Q: The target is a DUF2188 domain-containing protein from Variovorax.

Target sequence: MDELVEFPHGGWSFLCSAEQLPSGEFQAVVRYRAPPGDDIRTLKIDPHAGGSRAEALERAKAMAMEWAKKRSQ

Starting antibody Fv, numbered sequentially along each chain: VH: QVQLQQWGAGLLKPSETLSLTCAVYGGSVSDEIWSWIRQPPGKGLEWIGEINLMGFKSYNPSLKSRVTMSVDTSKNQFSLKVSSVTAADTAVYFCARVNDETHTMDVWGKGTTVTVSS VL: QSVLTQPPSASGTPGQRVSISCSGSSSNIGIQSVWWYQQLPGTAPKLLIFPKNSRPSGVPDRFSGSKSGTSASLAISGLRSEDEADYYCAAFDVSTNTTVFGTGTKVTVL

The predicted pose of the binder on its target:
Amino acid sequence: MDELVEFPHGGWSFLCSAEQLPSGEFQAVVRYRAPPGDDIRTLKIDPHAGGSRAEALERAKAMAMEWAKKRSQ
Amino acid sequence: QVQLQQWGAGLLKPSETLSLTCAVYGGSVSDEIWSWIRQPPGKGLEWIGEINLMGFKSYNPSLKSRVTMSVDTSKNQFSLKVSSVTAADTAVYFCARVNDETHTMDVWGKGTTVTVSS
Amino acid sequence: QSVLTQPPSASGTPGQRVSISCSGSSSNIGIQSVWWYQQLPGTAPKLLIFPKNSRPSGVPDRFSGSKSGTSASLAISGLRSEDEADYYCAAFDVSTNTTVFGTGTKVTVL
């Protein structure tokens, strides 16, 4: 499991990462800490792989932010 | 309170596609996480997969190549397909809600018995 | 397929304490909460123990859960005939992004 980057946003405790595929490309992965406590759940794995590790990580953060905004409505 | 009603064909021949539907009452199919679980006769529970709040689908790796789950928001239903069935797919199949606060399957359908002839 | 390992059976007489083990790995029980189901014959499973070992409304306090390392345990104190059922642990596995069930334990009341 790749390094999980803590990304608190919109009242959520997101965990963002970039997972390397056999192709060498990276896939954005968004997880979150689920109540009660610190259990981790997977929110989404981006089906579109592409770009560098840093680009996939930024895409994971963008997906998390979009999700938090949608849930707050 | 959420209630689930499930149905589908109960008798299949090998190589056919199993198709099950679960209707959601007292809630919206878009607001919760949904799962399918099966139990072969006299055996334990086997998780098939789930669809989370974002629409992301996770599948049991041993079944992933043959399983499709879907949501129909217009009918407030979710469904399971298992292709290329064999006798090993004979089981009671349950749909369930995964509670988004506890992340547990806290509402279950009554089950649908599926028999695949040998 | 990934599973959590439970003993296939456990038994006791009325009033005794029965414990059911559930063995997992570092990617599930080691870093995730465990929850438990009770399945009476011919019925769907019923949630018995929440993550972090609290109990749903209507579940008596003689059912309790605990967790240590990569293993968890369900205890049934004051065993009663109505406790005769199959019991399953469950946990999320972060490495596979899946929910995994235990192999199940049939509890018999003698």

A: Every structure and effect on binding described here comes from computation, not from an experiment.

Q: What does VH H103K do in CDR-H3?

A: Computed binding stays about the same, so histidine remains. It rests against target Y32, A34 and R41, and its backbone hydrogen-bonds to R41. Lysine keeps the A34 and R41 interactions and meets Y32 through a hydrogen bond instead, apparently an even trade.

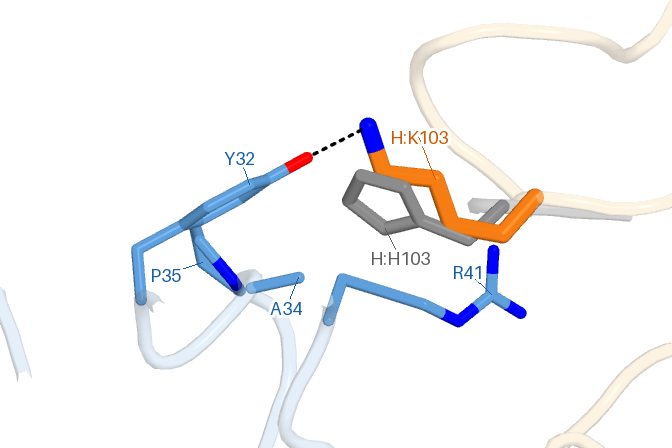
VH H103K beside target Y32, A34, P35 and R41, with the old side chain gray, the new one orange and target residues blue. In every panel, a dashed line is a polar contact in that particular model; the text follows the consensus of the predictions, so the two can differ.

Q: What about VL F92Y in CDR-L3?

A: Computed binding goes up, making this mutant the best design so far. Tyrosine preserves the ring's contacts with target I40 and R41 and adds a hydrogen bond to the backbone of target T42. The added hydroxyl probably explains the gain, since it finds a partner at no cost in packing.

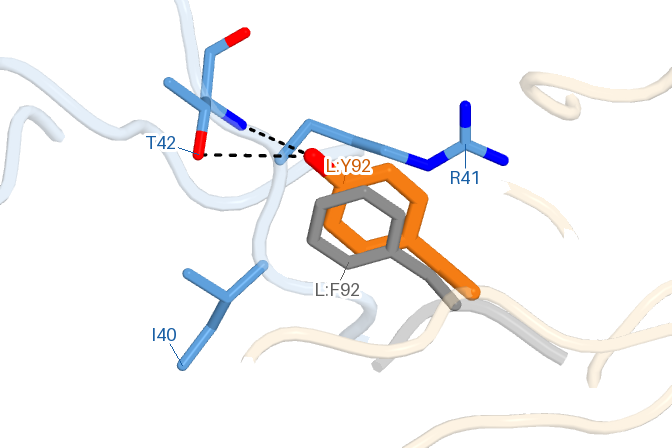
VL F92Y with target I40, R41 and T42.

Q: On that background, how do VH L53I, VH H103M and VL Q32N fare together?

A: They leave computed binding essentially unchanged and are set aside. In CDR-H2, VH I53 keeps target W67 and reaches R71. VH M103 touches target D39 and R41 but gives up Y32 and the backbone bond to R41. In CDR-L1, VL N32 holds target D39 and the I40 backbone as glutamine does. Elsewhere, VH E50 gains a salt bridge to target R41, so gains and losses may cancel.

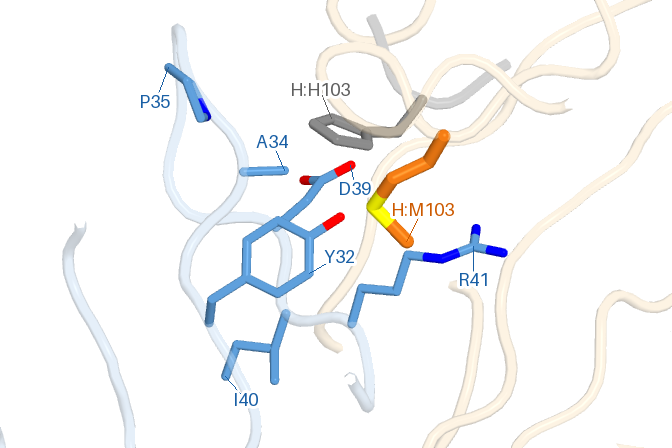
VH H103M among target Y32, A34, D39 and R41.

Q: What happens with VH N52M in CDR-H2?

A: This replacement is predicted to weaken binding greatly. Asparagine hydrogen-bonds to the backbone of target T42 and L43, in a strand. The mutant has no reliable bound arrangement, so its contacts are unknown, but a longer, nonpolar side chain would be unlikely to replace those bonds.

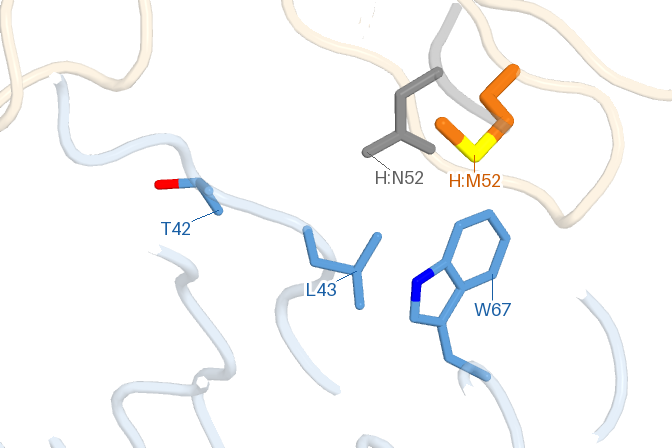
VH N52M laid onto the earlier design's pose, near target T42, L43 and W67.

Q: And VH N52D, at the same position?

A: Computed binding goes down sharply, again without a dependable model of the complex. Aspartate is about the size of asparagine, but it is charged and lacks the amide's hydrogen-bond donor. This suggests that the target backbone needs a neutral donor here, as well as the fit.

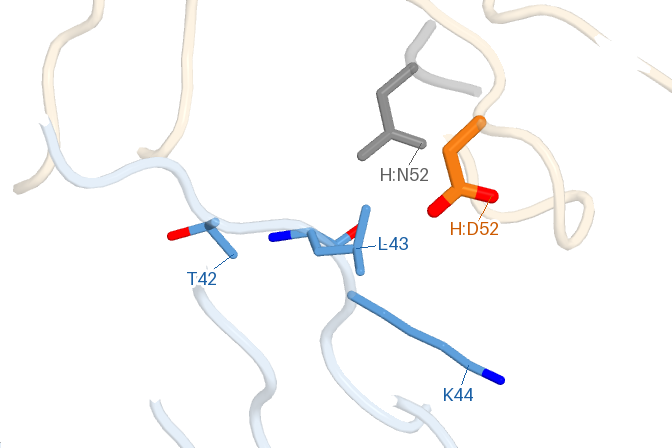
VH N52D beside target T42, L43 and K44.

Q: How about VH E50D, L53G and F56Y in CDR-H2, with VL S33Y in CDR-L1?

A: The set is predicted to weaken binding severely. Beforehand, VH E50 grazes target R41, VH L53 leans on W67, VH F56 covers T42 through I45, and VL S33 hydrogen-bonds to D39. The mutant cannot be placed with confidence. Removing the leucine side chain or crowding the serine site could hurt, but no single replacement can be blamed.

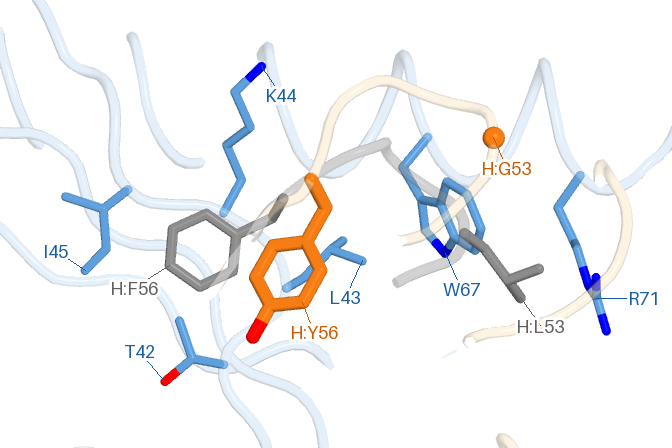
VH F56Y and L53G laid onto the earlier design's pose, with target T42 through I45, W67 and R71.

Q: What does VH M54Y do in CDR-H2?

A: Computed binding hardly moves, and methionine stays. Either side chain lies against target L43, K44 and W67, so this patch seems to have room for a ring without rewarding it. The mutant also loses the backbone bond from VH H103 to target R41.

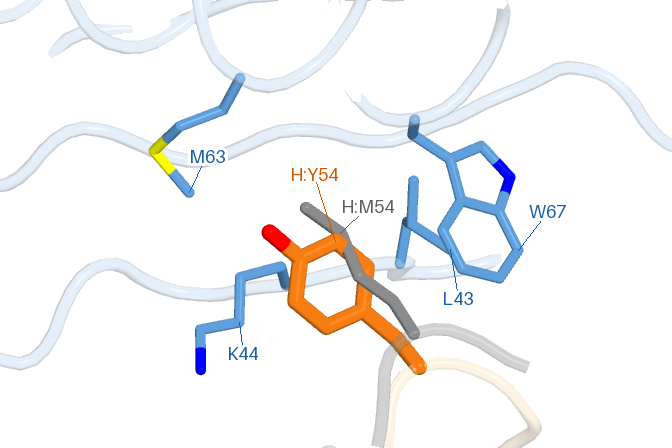
VH M54Y with target L43, K44, M63 and W67.

Q: And VH E50I on its own?

A: Computed binding goes down steeply, and no trustworthy complex emerges. The glutamate only brushes target R41 in the best design so far, which does little to explain so large a drop. It may supply useful negative charge near that arginine, or support the shape of the binding loops.

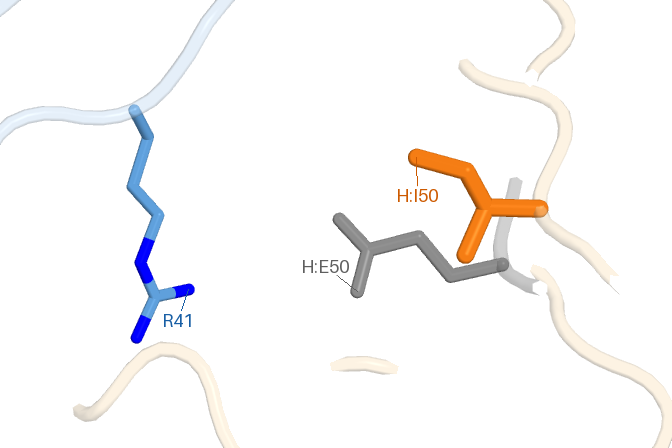
VH E50I near target R41.

Q: What does VH N52V give?

A: It is predicted to weaken binding, though less than methionine or aspartate there. Valine loses the bonds to the target T42 and L43 backbone and only skims L43 and W67. Its neighbors loosen too: VH L53 leaves target W67, and VH M54 leaves L43 and K44. New hydrogen bonds from CDR-H3 to target Y32 and R41 apparently cannot compensate. The asparagine seems to anchor its whole loop.

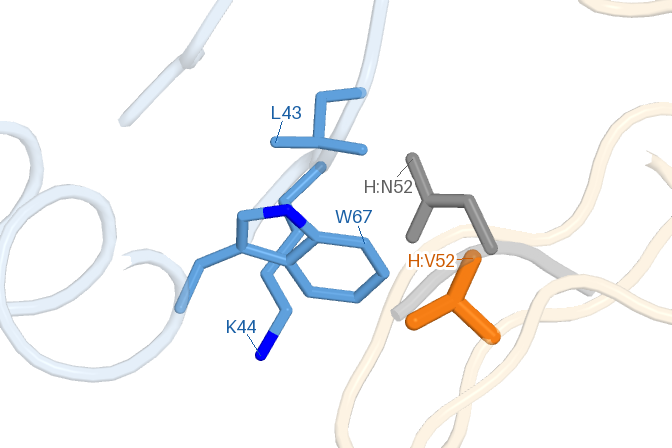
VH N52V with the old binder laid onto the new pose, beside target L43, K44 and W67.

Q: How does VL Q32R fare in CDR-L1?

A: Computed binding goes down by a wide margin. Glutamine sits against target D39 and hydrogen-bonds to the I40 backbone, whereas the mutant's placement is uncertain. Arginine might look suited to the acidic target D38 and D39, but the site probably prefers a compact amide, consistent with asparagine keeping the same bond.

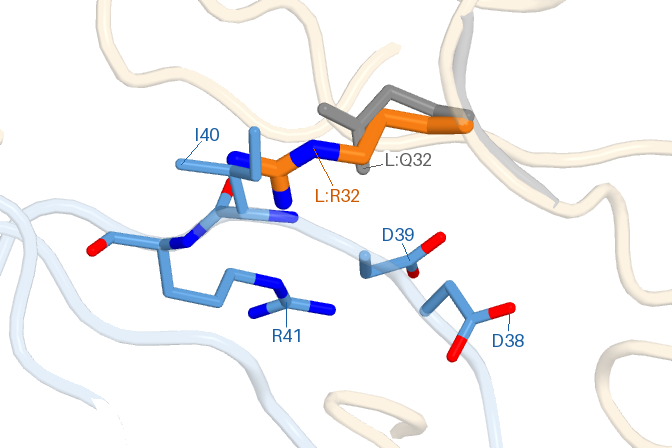
VL Q32R laid onto the earlier design's pose, near target D38, D39, I40 and R41.

Q: What about VH D31E and I33L in CDR-H1, together with VH F56R?

A: These are predicted to weaken binding greatly, leaving no credible bound model. VH D31 and I33 make only glancing contact with target R71 and Y32, respectively, while VH F56 lies along target T42 through I45. Exchanging that ring for a positive charge near target K44 is a plausible cause, though the replacement is not isolated.

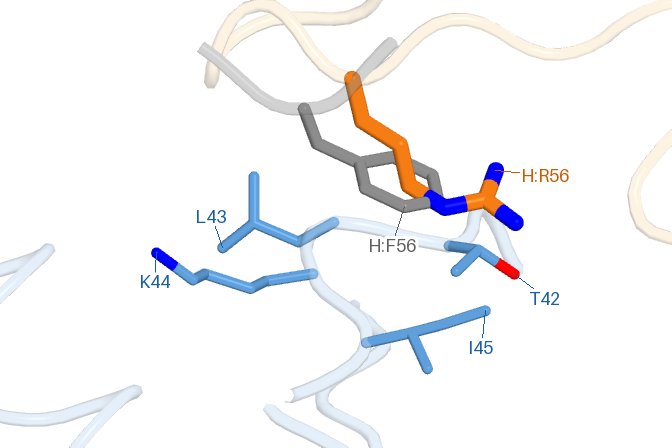
VH F56R with target T42, L43, K44 and I45.

Q: What does VH L53F do?

A: Computed binding holds level, so leucine is retained. Phenylalanine extends the contact from target W67 to K70 and R71 along the helix, and VH E50 forms its salt bridge with target R41. The extra contacts bring no clear benefit, for reasons the model does not reveal.

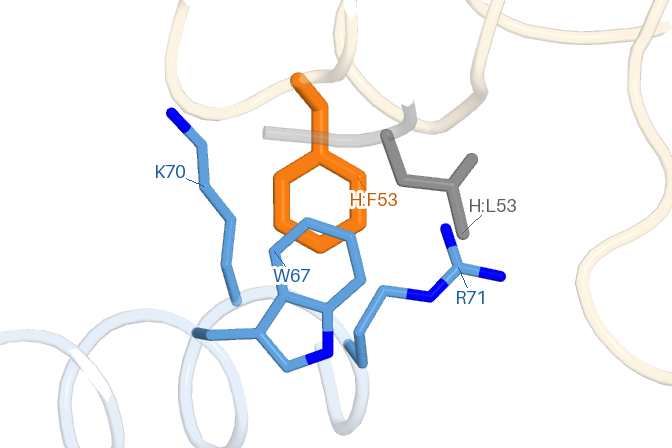
VH L53F beside target W67, K70 and R71.

Q: And VH F56N and D100Y with VL Y92W?

A: There is no appreciable change in computed binding, and none is kept. VH N56 covers less of the target strand but hydrogen-bonds to the I45 backbone. In CDR-H3, VH Y100 forfeits aspartate's salt bridge to target R71. VL W92 keeps target R41 but loses I40 and the T42 bond. The contacts do not fully explain why these losses are tolerated.

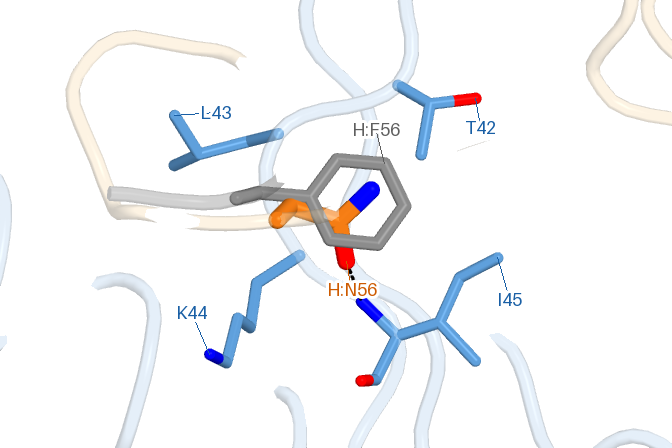
VH F56N along target T42, L43, K44 and I45.

Q: What comes of VH F56R and E101T with VL Y92R and N97F?

A: Computed binding goes down drastically, and the mutant's contacts cannot be assigned. VH E101 in CDR-H3 has little contact to lose at target P35 and P36. However, VL Y92 and N97 in CDR-L3 both hydrogen-bond to target T42, and VH F56 rests on the same strand. Removing those side chains while adding arginines near target R41 and K44 may be too disruptive.

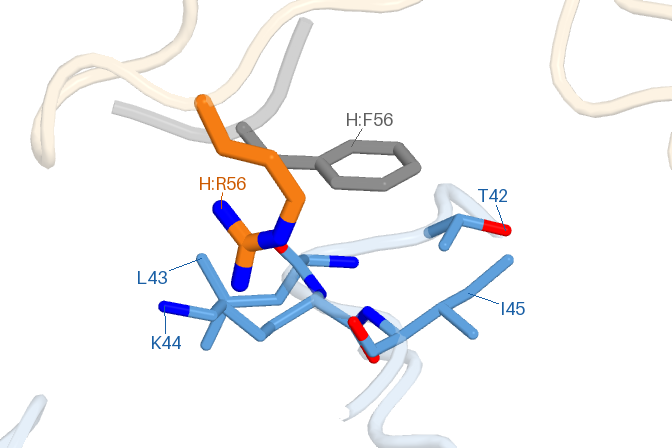
VH F56R laid onto the earlier design's pose, with target T42 through I45.

Q: What about VL P51G in CDR-L2?

A: This replacement is predicted to strengthen binding and joins the best design so far. Proline has no consistent target contact, and glycine only grazes target P36. Farther away, VH E50 gains the salt bridge to target R41, and VH H103 a hydrogen bond to target Y32. The effect is probably indirect, with a more flexible loop letting the antibody settle differently.

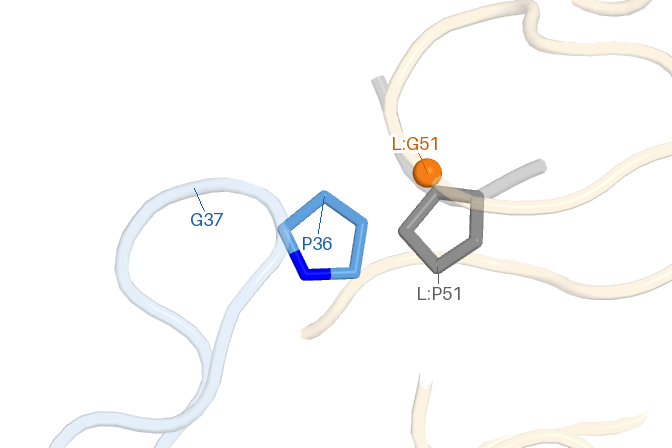
VL P51G near target P36 and G37.

Q: With that glycine in place, what does VH D100V do?

A: Computed binding is about the same, so aspartate stays in this comparison. Valine gives up the salt bridge to target R71, nestles against target W12 and W67, and bonds through its backbone to target Y32. VH E101 takes over the R71 bridge, while VH M54 loses target L43. Nonpolar contact with the tryptophans appears to balance what is lost.

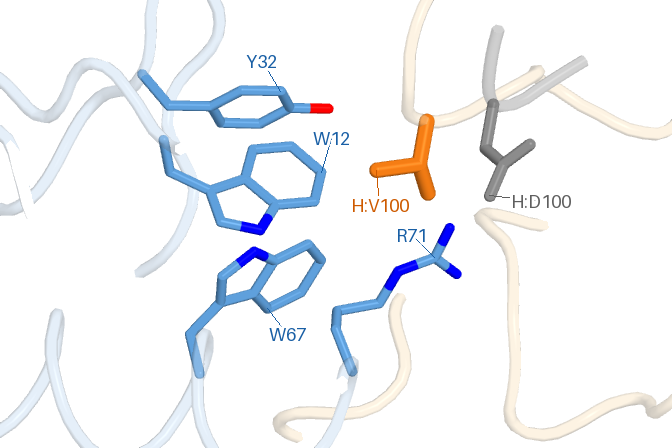
VH D100V among target W12, Y32, W67 and R71.

Q: What if VH D100V comes with VH H103M, VL Q32N and VL V94L?

A: Computed binding goes up, and all four are carried forward. VH V100 again trades the salt bridge for the target's tryptophans. VH M103 loses histidine's hydrogen bond to target Y32 but adds contact with D39 and I40. VL N32 touches target I40 less yet still bonds to its backbone. In CDR-L3, VL L94 reaches beyond target I40 to R31 and R41. Broader nonpolar packing is a likely reason, but the credit belongs to the combination.

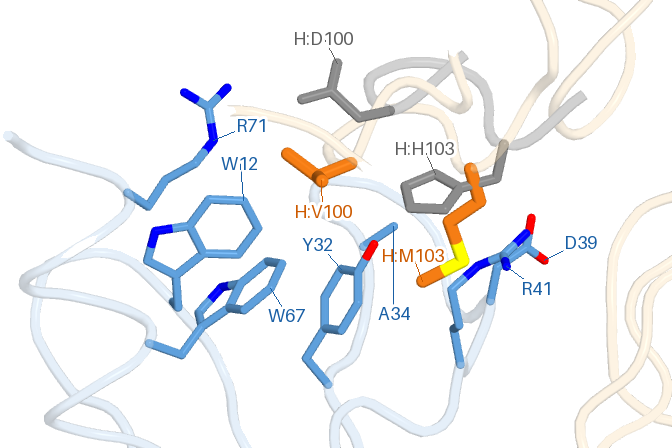
VH H103M and D100V with target W12, Y32, A34, D39, R41 and W67.

Q: How do VH M103P, VL S54K and VL N97D fare?

A: Together they are predicted to strengthen binding, and all are kept. VH P103 retains target A34 and D39 but sheds Y32, I40 and R41. In CDR-L2, VL K54 reaches target P36, where serine makes no lasting contact. VL D97 preserves asparagine's hydrogen bond and packing with target T42. Meanwhile, VL K52 gains contact with target G37 and a salt bridge to D38, and VH V100 settles against target Y32. A stiffer CDR-H3 or a closer CDR-L2 might be responsible, but their contributions cannot be separated.

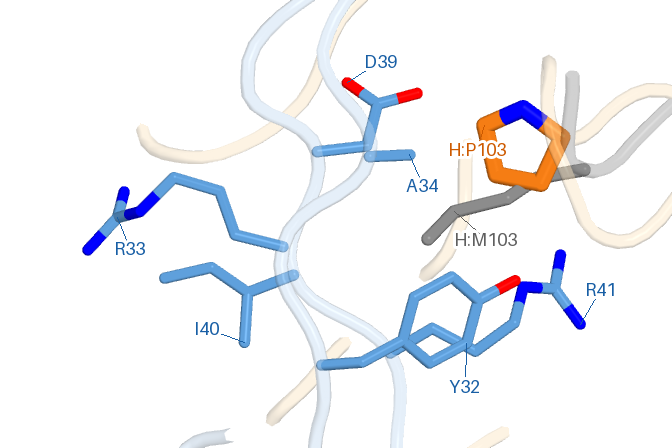
VH M103P beside target Y32, A34, D39, I40 and R41.

Q: Which design comes out best overall?

A: That last mutant, whose computed binding is far above that of the start. It carries VH D100V and H103P, plus VL Q32N, P51G, S54K, F92Y, V94L and N97D.

Its sequence: VH: QVQLQQWGAGLLKPSETLSLTCAVYGGSVSDEIWSWIRQPPGKGLEWIGEINLMGFKSYNPSLKSRVTMSVDTSKNQFSLKVSSVTAADTAVYFCARVNVETPTMDVWGKGTTVTVSS VL: QSVLTQPPSASGTPGQRVSISCSGSSSNIGINSVWWYQQLPGTAPKLLIFGKNKRPSGVPDRFSGSKSGTSASLAISGLRSEDEADYYCAAYDLSTDTTVFGTGTKVTVL

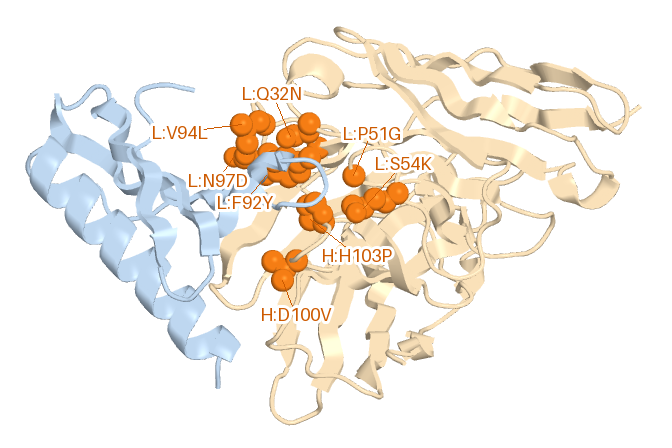
The whole final complex, with the target pale blue, the binder pale orange and side chains that differ from the start as orange spheres.

Q: What does this target want from a binder?

A: The predictions favor neutral hydrogen-bonding side chains along the backbone of target I40 through L43: asparagine at VH 52, an amide at VL 32 and tyrosine at VL 92. Small polar residues at VL 33 and 97 add bonds to target D39 and T42.

Around these, they favor nonpolar packing, with VH L53, M54 and V100 at target W67, VH F56 along the strand, and VL L94 at target I40. Larger rings at VH 53 or 54 bring no clear gain, and VH 103 accepts varied side chains. Charges pair VH E50 with target R41, VH E101 with target R71, and VL K52 with target D38, while glycine at VL 51 seems to help indirectly.

The predictions disfavor replacing VH N52, putting isoleucine at VH 50, or putting arginine at VL 32. Arginine at VH 56 is also suspect, although it appears only alongside other replacements.